An acidic rim around a greasy helical patch poses an awkward chemical problem: a binder has to cover the nonpolar side chains without stranding the neighbouring carboxylates away from water or a polar partner. The target here is a bacterial RNA-binding protein, and the binder is a nanobody (VHH). All structures and outcomes below are computed, not measured.

Target sequence: MSKRHKDHQKIGDVLASFVQNSKLEKGLDNVRVERAWRECMGNGVQNYTNSLKLHNRTLYVSLSSSVLRQELSYGKDKIIAIINEELGKELVAKLILR

Starting nanobody: EVQLVESGGGLVQAGGSLRLSCAASGFHVIILETDWYRQAPGKQRVVVASIRPSGRTSYSNSVKGRFTISRDNAKNTVYLQMNSLKPEDTAVYYCAADALPIRSWEEILYWGQGTQVTVSS

Modelled complex:
């Protein structure tokens, strides 16, 4: 039974699995945020979105239109609320538009 | 500005099916929710189905199990599949979108012109 391995090996296996699961969850969160952006913001905004990166609860969005970037900047808090609501959890605390 | 155009209405016999389409066009808006409403002559317009960007749906009790709302993001279109139609489903069906224009950041409810559904016995 895997639970009855030597304590050293058992602890090492659990720590390795925990680290791997944490990396997978961060990768899934990035995919979920990208999907939520596409679904919530629509094709018009998505066509000008170069890239998205979620790091330390900050969502970085690179946009190819300076006009759109300025327009979105006035609604950052609403965008954050909309994205988090569709995600079902508070993944995004801050939005940075580049 | 958002423009919503419904299609797919018509005359159908009781027990039949129809699929309504709501095609959206417009730029610089965030769609928060898309709904199907219906209005029978002389009655209030009432919501029958709703869908959010996440795909979460809700239905009125009168249509649960018979109607299905869905969305095709590539076509920017929301559908209402209506099965097991009854004469009581006869109404003008309206598509509506609760939207947030980026230039104003104030929620606005946009309406289509409606499509007639008539269910005969």
């Amino acid at each position: 039974m895997s639970k009855r391995h030597k304590d050293h090996q058992k602890i090492g296996d659990v720590l390795a699995s925990f680290v791997q699961n944490s990396k997978l969850e961060k990768g899934l969160d990035n995919v979920r945020v990208e999907r939520a952006w596409r679904e919530c913001m629509g094709n018009g905004v998505q066509n000008y979105t170069n890239s998205l990166k979620l790091h330390n609860r900050t969502l970085y969005v690179s946009l190819s239109s300076s006009v759109l970037r300025q327009e979105l900047s006035y609604g950052k808090d609403k965008i954050i609320a909309i994205i988090n609501e569709e995600l079902g959890k508070e993944l995004v605390a801050k939005l940075i538009l580049r | 500005e958002v423009q919503l155009v419904e299609s797919g209405g018509g005359l159908v016999q009781a027990g039949g099916s129809l699929r309504l389409s709501c095609a959206a066009s417009g730029f610089h808006v965030i769609i928060l929710e898309t709904d199907w409403y219906r209005q029978a002559p002389g009655k209030q317009r009432v919501v029958v189905a709703s869908i959010r960007p996440s795909g979460r749906t809700s239905y009125s009790n009168s249509v649960k199990g018979r109607f299905t709302i869905s969305r095709d993001n590539a076509k920017n279109t929301v559908y209402l599949q209506m099965n097991s139609l009854k004469p009581e489903d006869t109404a003008v069906y309206y598509c509506a979108a609760d939207a947030l224009p980026i230039r104003s950041w104030e929620e606005i409810l946009y309406w289509g012109q409606g499509t007639q559904v008539t269910v005969s016995s």

Numbering runs sequentially along each chain, without an antibody scheme. At the start, CDR1 rests Ile30 on target Met41 and Ile82, with Leu32 also against Ile82. CDR2 faces the acidic rim: Arg52 pairs with target Glu85 and Glu86, and Ser54 hydrogen-bonds to Glu86. CDR3 lays Leu100, Ile102, Arg103 and Trp105 along the target helix from Glu71 to Ile79. Each step modifies the current lead, initially this design.

Step 1 puts threonine in place of Ser58, and the design ranks about the same. Neither side chain at this CDR2 position keeps a steady contact with the target, so the extra methyl group presumably has little to act on. The starting design remains the current lead.

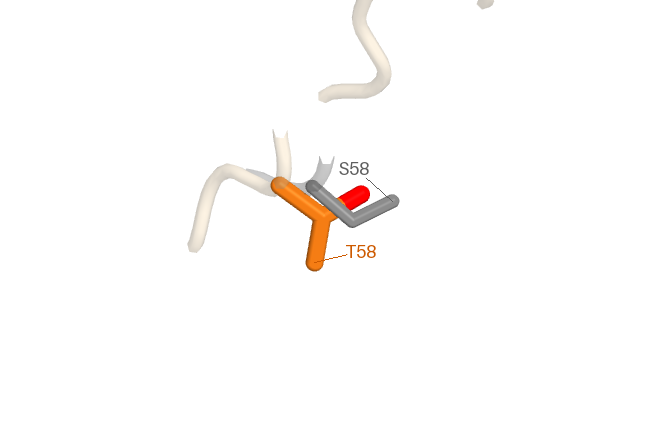
Threonine in place of Ser58, with no target residue near enough to draw; close-ups show old side chains in gray, new ones in orange and target residues in blue. Each close-up shows one of several predicted models, with close polar atoms joined by dashes; a bond that most other predictions lack is treated as absent in the text.

Step 2 tries glycine in place of Pro53 and ranks far worse. The CDR2 proline sits against target Glu39, Cys40 and Glu86, whereas the glycine variant cannot be placed reliably. Glycine removes both the ring's packing surface and its backbone restraint, which this version of the loop may need. The mutation is dropped.

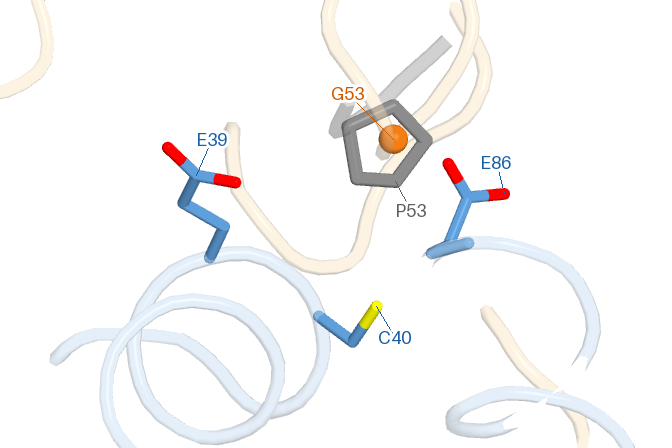
Glycine in place of Pro53, overlaid on the earlier pose beside target Glu39, Cys40 and Glu86.

Step 3 combines isoleucine in place of His28, valine in place of Ile102 and serine in place of Arg103, and the modelled interface deteriorates. In CDR1, His28 only grazes target Leu68 and Glu71, while Ile28 lies against Gly44. In CDR3, Val102 still meets target Glu71 and Leu72, but Ser103 gives up the salt bridge to Glu71. That is the most visible loss, although the blame cannot be assigned to any one mutation. The current lead is unchanged.

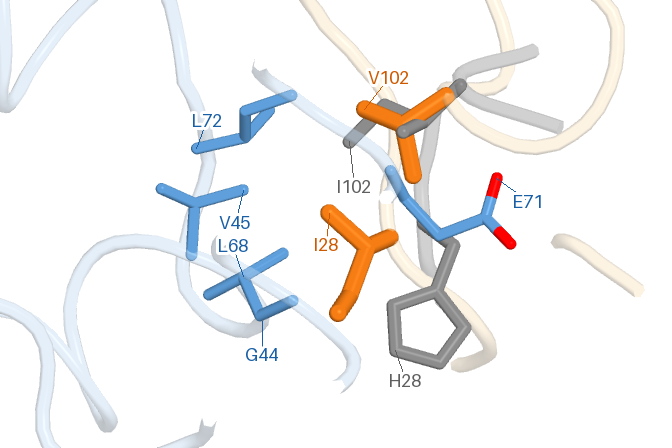
Valine in place of Ile102 and isoleucine in place of His28, with target Gly44, Leu68, Glu71 and Leu72.

Step 4 brings isoleucine in place of His28, proline in place of Val29 and glycine in place of Ser54, and it ranks better. This time Ile28 lies against target Asn43 and hydrogen-bonds to it through the main chain, including a backbone-to-backbone link. Pro29 just brushes target Gly42, much as the valine brushed Met41. Gly54 loses the serine's side-chain bond to target Glu86 but keeps the backbone one.

Elsewhere, binder Gly26 gains a backbone bond to target Asn43, Phe27 settles on Gly44, and framework Asn73 bonds to Glu39. Meanwhile binder Arg52 lets go of Glu86, and Pro53 leaves Glu39. Since Ile28 made no such backbone bonds in step 3, its new companions probably help seat CDR1, perhaps through proline's stiffness. All three mutations enter the current lead.

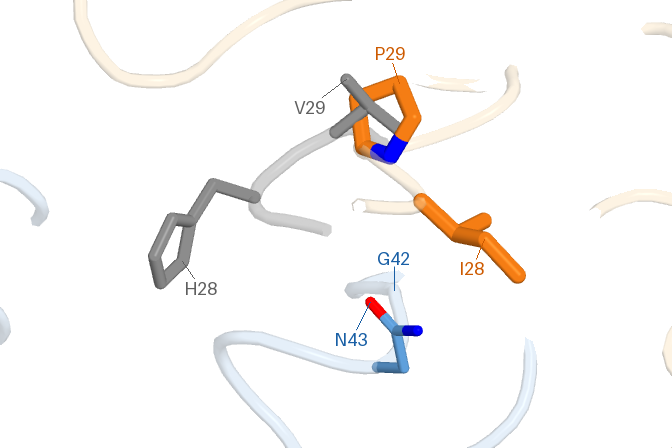
Isoleucine in place of His28 and proline in place of Val29, with the old binder overlaid on the new pose near target Gly42 and Asn43.

Step 5 returns to glycine in place of Pro53, and the result is expected to be a stronger binder. The proline now leans only on target Glu86, and the glycine hardly reaches Glu85 and Glu86, so direct contacts do not explain the gain. With Gly54 next door, a more flexible turn may relieve strain. The contrast with step 2 shows how much a mutation depends on its background. Gly53 is carried forward.

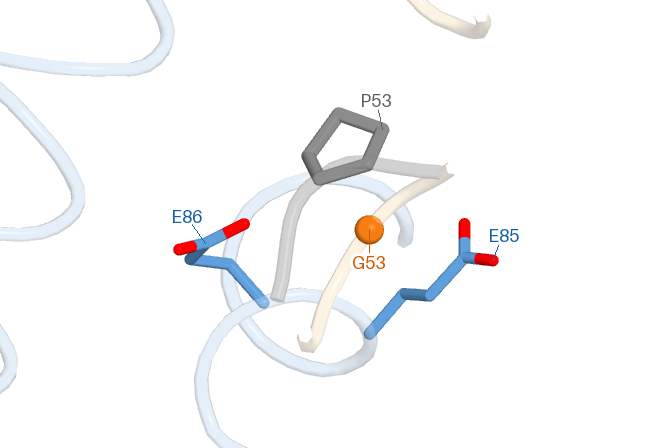
Glycine in place of Pro53, with the old binder overlaid on the new pose near target Glu85 and Glu86.

With tyrosine in place of Gly26, step 6 ranks far worse. The glycine's backbone bond to target Asn43 disappears, the tyrosine finds no lasting contact, and binder Ile28 loses its hold on Asn43 too. New salt bridges from binder Arg56 to target Glu86 and from framework Arg71 to target Glu39 do not compensate. Glycine likely permits a CDR1 shape that a bulky residue disfavors, and it stays.

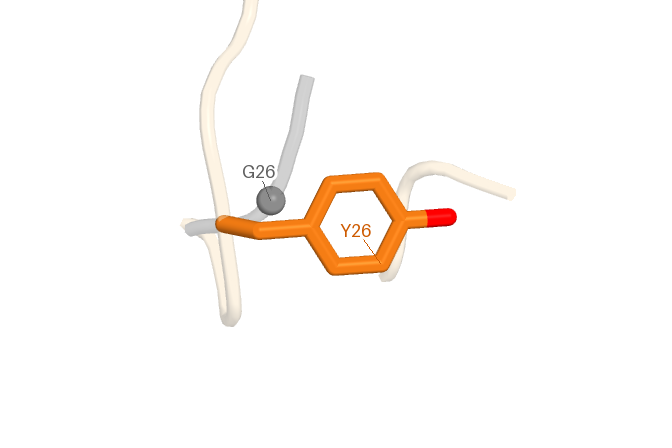
Tyrosine in place of Gly26, with the old binder overlaid on the new pose and no target residue close enough to draw.

Step 7 has arginine in place of Phe27, asparagine in place of Gly53 and histidine in place of Leu100; the modelled interface deteriorates sharply. In the current lead, Phe27 covers target Gly44, Leu100 rests along Lys78, and Gly53 skims the acidic rim. The variant has no dependable docked arrangement. Making nonpolar packing residues polar is a plausible cause, but all three loops change together. None of the mutations is kept.

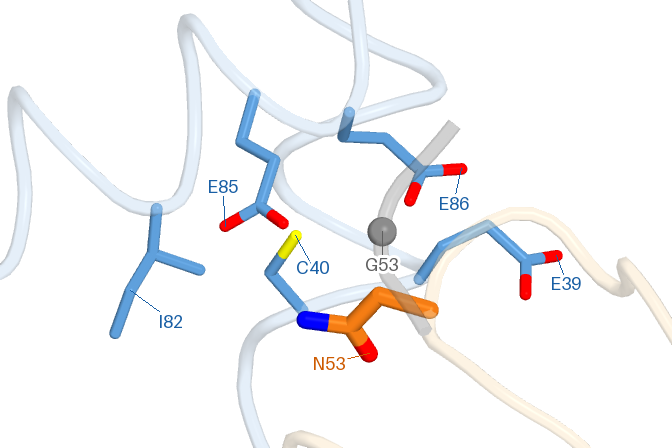
Asparagine in place of Gly53, among target Glu39, Cys40, Ile82, Glu85 and Glu86.

Step 8 uses leucine in place of Ile28, serine in place of Pro29 and lysine in place of Arg52, and is expected to give a weaker binder. The pose shifts: Leu28 meets target Gly44 instead of bonding to Asn43, Ser29 grazes Met41 rather than Gly42, and Lys52 fails to keep the Glu85 salt bridge despite its positive charge. Binder Gly26, Phe27 and Gly54 also lose their contacts, while Arg71 gains a bridge to target Glu39 and Trp105 a backbone bond to Lys78. The disrupted CDR1 and CDR2 network seems to outweigh those gains, and the current lead stands.

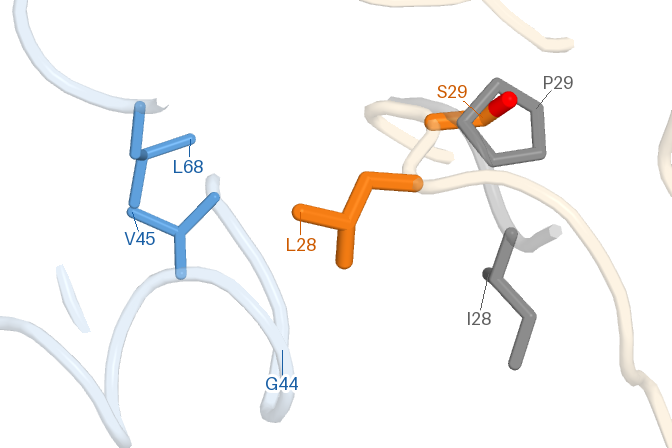
Leucine in place of Ile28 and serine in place of Pro29, with the old binder overlaid on the new pose near target Gly44, Val45 and Leu68.

Step 9 introduces leucine in place of Ile30, tyrosine in place of Leu100 and phenylalanine in place of Trp105, and ranks far worse. No trustworthy pose emerges, so only the old contacts offer clues. Ile30 spans target Met41 and Ile82, and Leu100 touches Lys78. Trp105 lies across target Leu72, Tyr74, Gly75, Lys78 and Ile79 while hydrogen-bonding to the Glu71 backbone. Phenylalanine is smaller and lacks the indole NH, which may matter, though the other shape changes could too. The set is discarded.

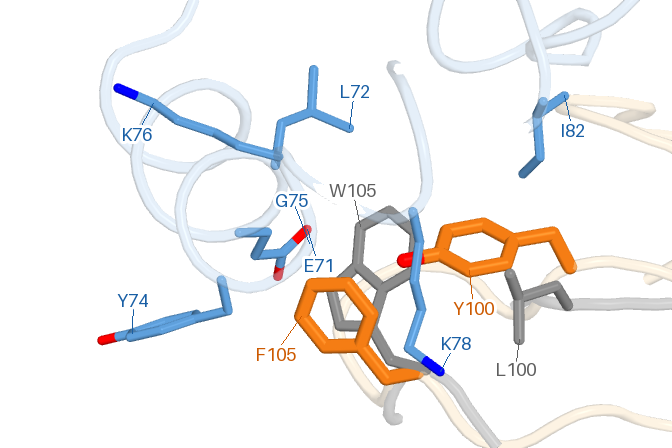
Phenylalanine in place of Trp105 and tyrosine in place of Leu100, overlaid on the earlier pose with target residues including Glu71, Tyr74, Lys78 and Ile82.

In step 10, with threonine in place of Ser58, valine in place of Ile102 and serine in place of Arg103, the modelled interface improves. Thr58 still has no steady partner, Val102 keeps the contact with target Leu72, and Ser103 trades the Glu71 salt bridge for a glancing touch. These contacts do not account for the improvement, but they show that this bridge is dispensable here. Mutations that brought no benefit in steps 1 and 3 now join the current lead together.

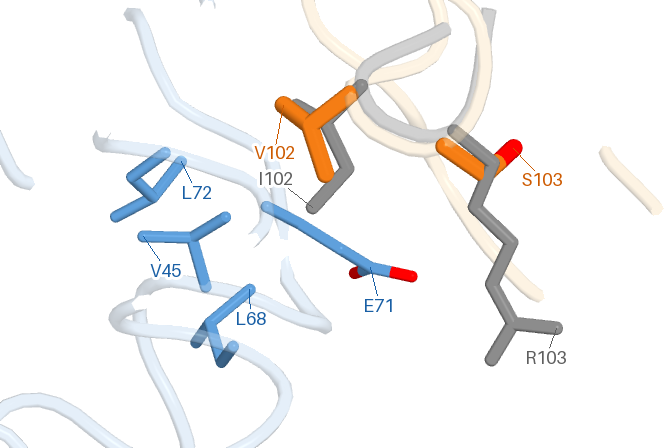
Valine in place of Ile102 and serine in place of Arg103, with target Val45, Leu68, Glu71 and Leu72.

Step 11 tests leucine in place of Ile30, serine in place of Gly53 and serine in place of Leu100, and a much weaker binder is expected. The complex no longer settles into a credible geometry. Leucine branches differently from the isoleucine that fits target Met41 and Ile82, Ser100 offers Lys78 little nonpolar surface, and Ser53 adds a side chain near Glu85 and Glu86. Any of these could contribute, and none is retained.

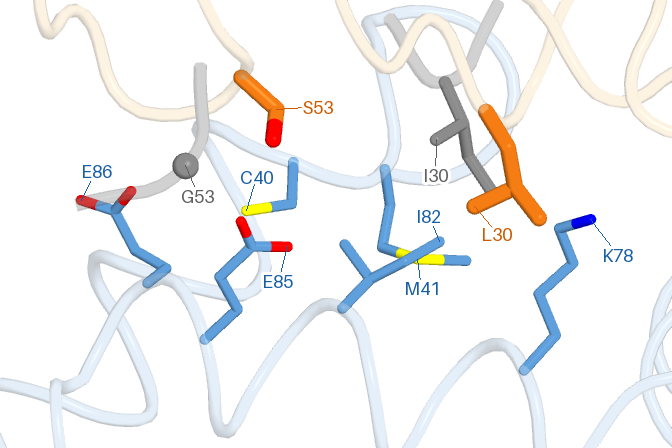
Leucine in place of Ile30 and serine in place of Gly53, with target residues including Met41, Ile82, Glu85 and Glu86.

Step 12 places lysine in place of Gly53, glutamine in place of Gly54 and aspartate in place of Ser103; it ranks far worse. Locally the changes look productive. Lys53 reaches target Ile82, and Gln54 lies against Glu85 and Glu86, adding a bond to the Glu85 backbone while keeping the one to Glu86. Asp103, like the serine, scarcely meets target Glu71, and Trp105 gains a backbone bond to Lys78. However, binder Arg52 and Arg71 lose their salt bridges to target Glu85 and Glu86 respectively. The larger CDR2 side chains may displace more valuable interactions than they add. The current lead holds.

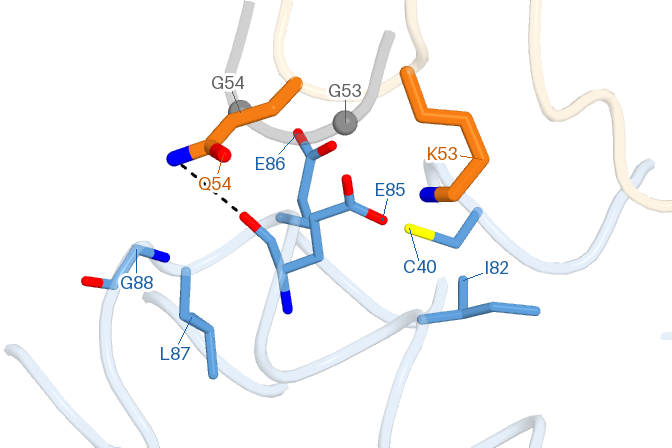
Glutamine in place of Gly54 and lysine in place of Gly53, with target residues including Cys40, Ile82, Glu85 and Glu86.

For step 13, the mutations are tyrosine in place of Phe27, glutamate in place of Ile28 and aspartate in place of Gly54, and the modelled interface deteriorates badly. The old residues engage target Gly44, Asn43 and Glu86 respectively; where the new ones sit is uncertain. Adding carboxylates against an acidic surface probably causes repulsion, particularly beside Glu86. The variant is set aside.

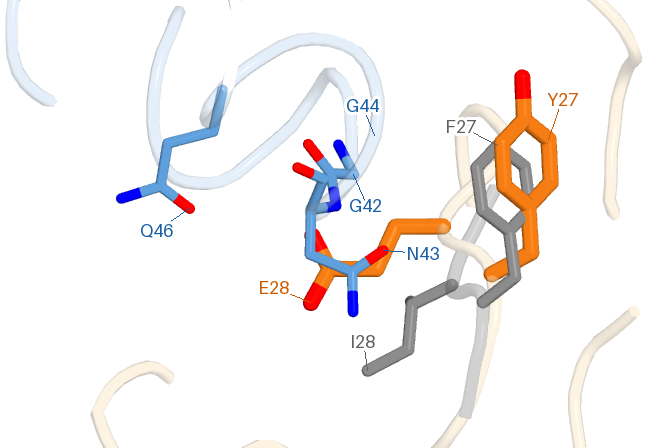
Glutamate in place of Ile28 and tyrosine in place of Phe27, overlaid on the earlier pose near target Gly42, Asn43, Gly44 and Gln46.

Step 14, with asparagine in place of Ile28, glutamate in place of Pro29 and aspartate in place of Arg56, ranks far worse. In the current lead, Ile28 holds target Asn43, Pro29 skims Met41 and Gly42, and CDR2's Arg56 donates a hydrogen bond to the Glu85 backbone. The variant yields no convincing pose and is dropped. A looser CDR1, a missing donor and added negative charge are all possible reasons.

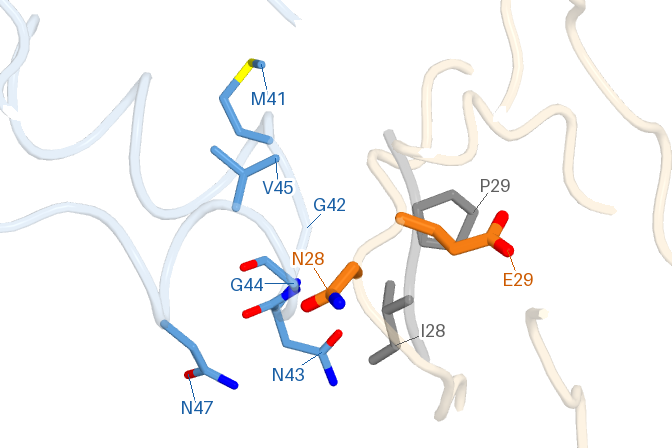
Asparagine in place of Ile28 and glutamate in place of Pro29, overlaid on the earlier pose with target residues including Met41, Gly42, Asn43 and Gly44.

Step 15 is simply valine in place of Ile30, and the design is expected to be a much weaker binder. Valine keeps the beta branch and is only one carbon smaller, yet the nanobody can no longer be positioned with confidence. Isoleucine's extra reach appears necessary to fill the space at target Met41 and Ile82, so Ile30 stays.

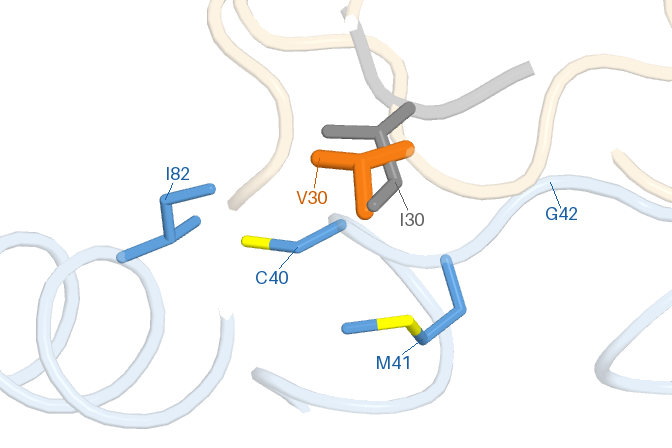
Valine in place of Ile30, with target Cys40, Met41, Gly42 and Ile82.

Phenylalanine in place of Leu32 makes step 16 rank far worse. The CDR1 leucine nestles against target Ile82, while the aromatic variant has no well-defined binding mode. Both are hydrophobic, so the likely problem is the size and flatness of the ring. Leu32 is retained.

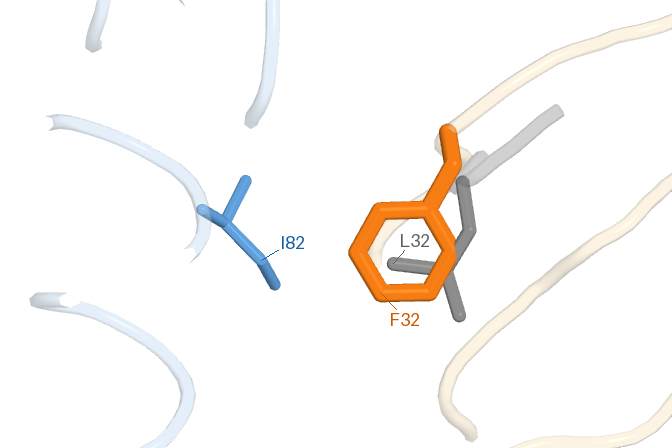
Phenylalanine in place of Leu32, beside target Ile82.

Step 17 combines histidine in place of Phe27, serine in place of Leu32 and tyrosine in place of Trp105, and the modelled interface deteriorates severely. No reliable pose remains. Histidine brings a more polar ring to target Gly44, serine offers Ile82 little cover, and tyrosine may not reproduce the indole's footprint on the helix or its bond to the Glu71 backbone. Their effects cannot be separated, and the current lead is kept.

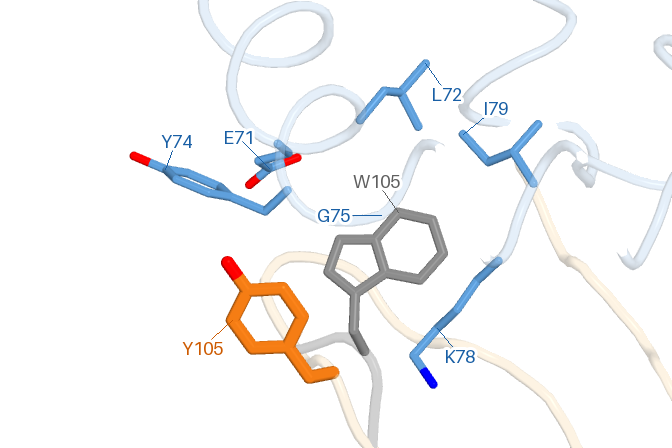
Tyrosine in place of Trp105, overlaid on the earlier pose with target Glu71, Leu72, Tyr74, Gly75, Lys78 and Ile79.

The best design overall is the one from step 10, which ranks far better than the start and has a confidently predicted interface. Its new residues are Ile28, Pro29, Gly53, Gly54, Thr58, Val102 and Ser103.

Final nanobody: EVQLVESGGGLVQAGGSLRLSCAASGFIPIILETDWYRQAPGKQRVVVASIRGGGRTTYSNSVKGRFTISRDNAKNTVYLQMNSLKPEDTAVYYCAADALPVSSWEEILYWGQGTQVTVSS

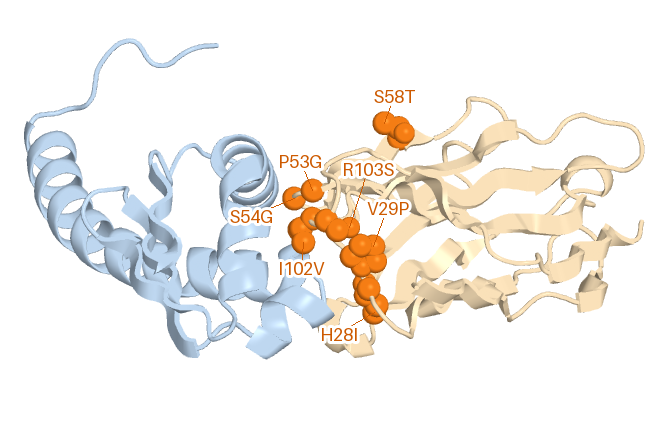
The whole final complex, with the target in pale blue, the binder in pale orange and side chains that differ from the start as orange spheres.

The predictions favor a closely fitted aliphatic centre, with binder Ile30 on target Met41 and Ile82, and Leu32 on Ile82. Shrinking the first or enlarging the second is very costly even as a single mutation. Along the neighbouring helix surface, they favor Trp105 as a broad ring with a hydrogen-bond donor, Leu100 against target Lys78 and a small aliphatic residue at 102, although the evidence for these comes only from combined mutations.

At the edges, the favored design uses its backbone: Gly26 and Ile28 bond to target Asn43, with Phe27 over Gly44 and Pro29 alongside. Glycine at 53 helps once Ile28, Pro29 and Gly54 are present. The target's acidic rim is met by Arg52 and Arg56 at Glu85, Gly54 and framework Arg71 at Glu86, and Asn73 at Glu39, while position 103 needs no positive charge. The predictions argue against bulk at 26, and against combinations that crowd the 53–54 turn, make packing residues polar or add acidic side chains to CDR1 and CDR2.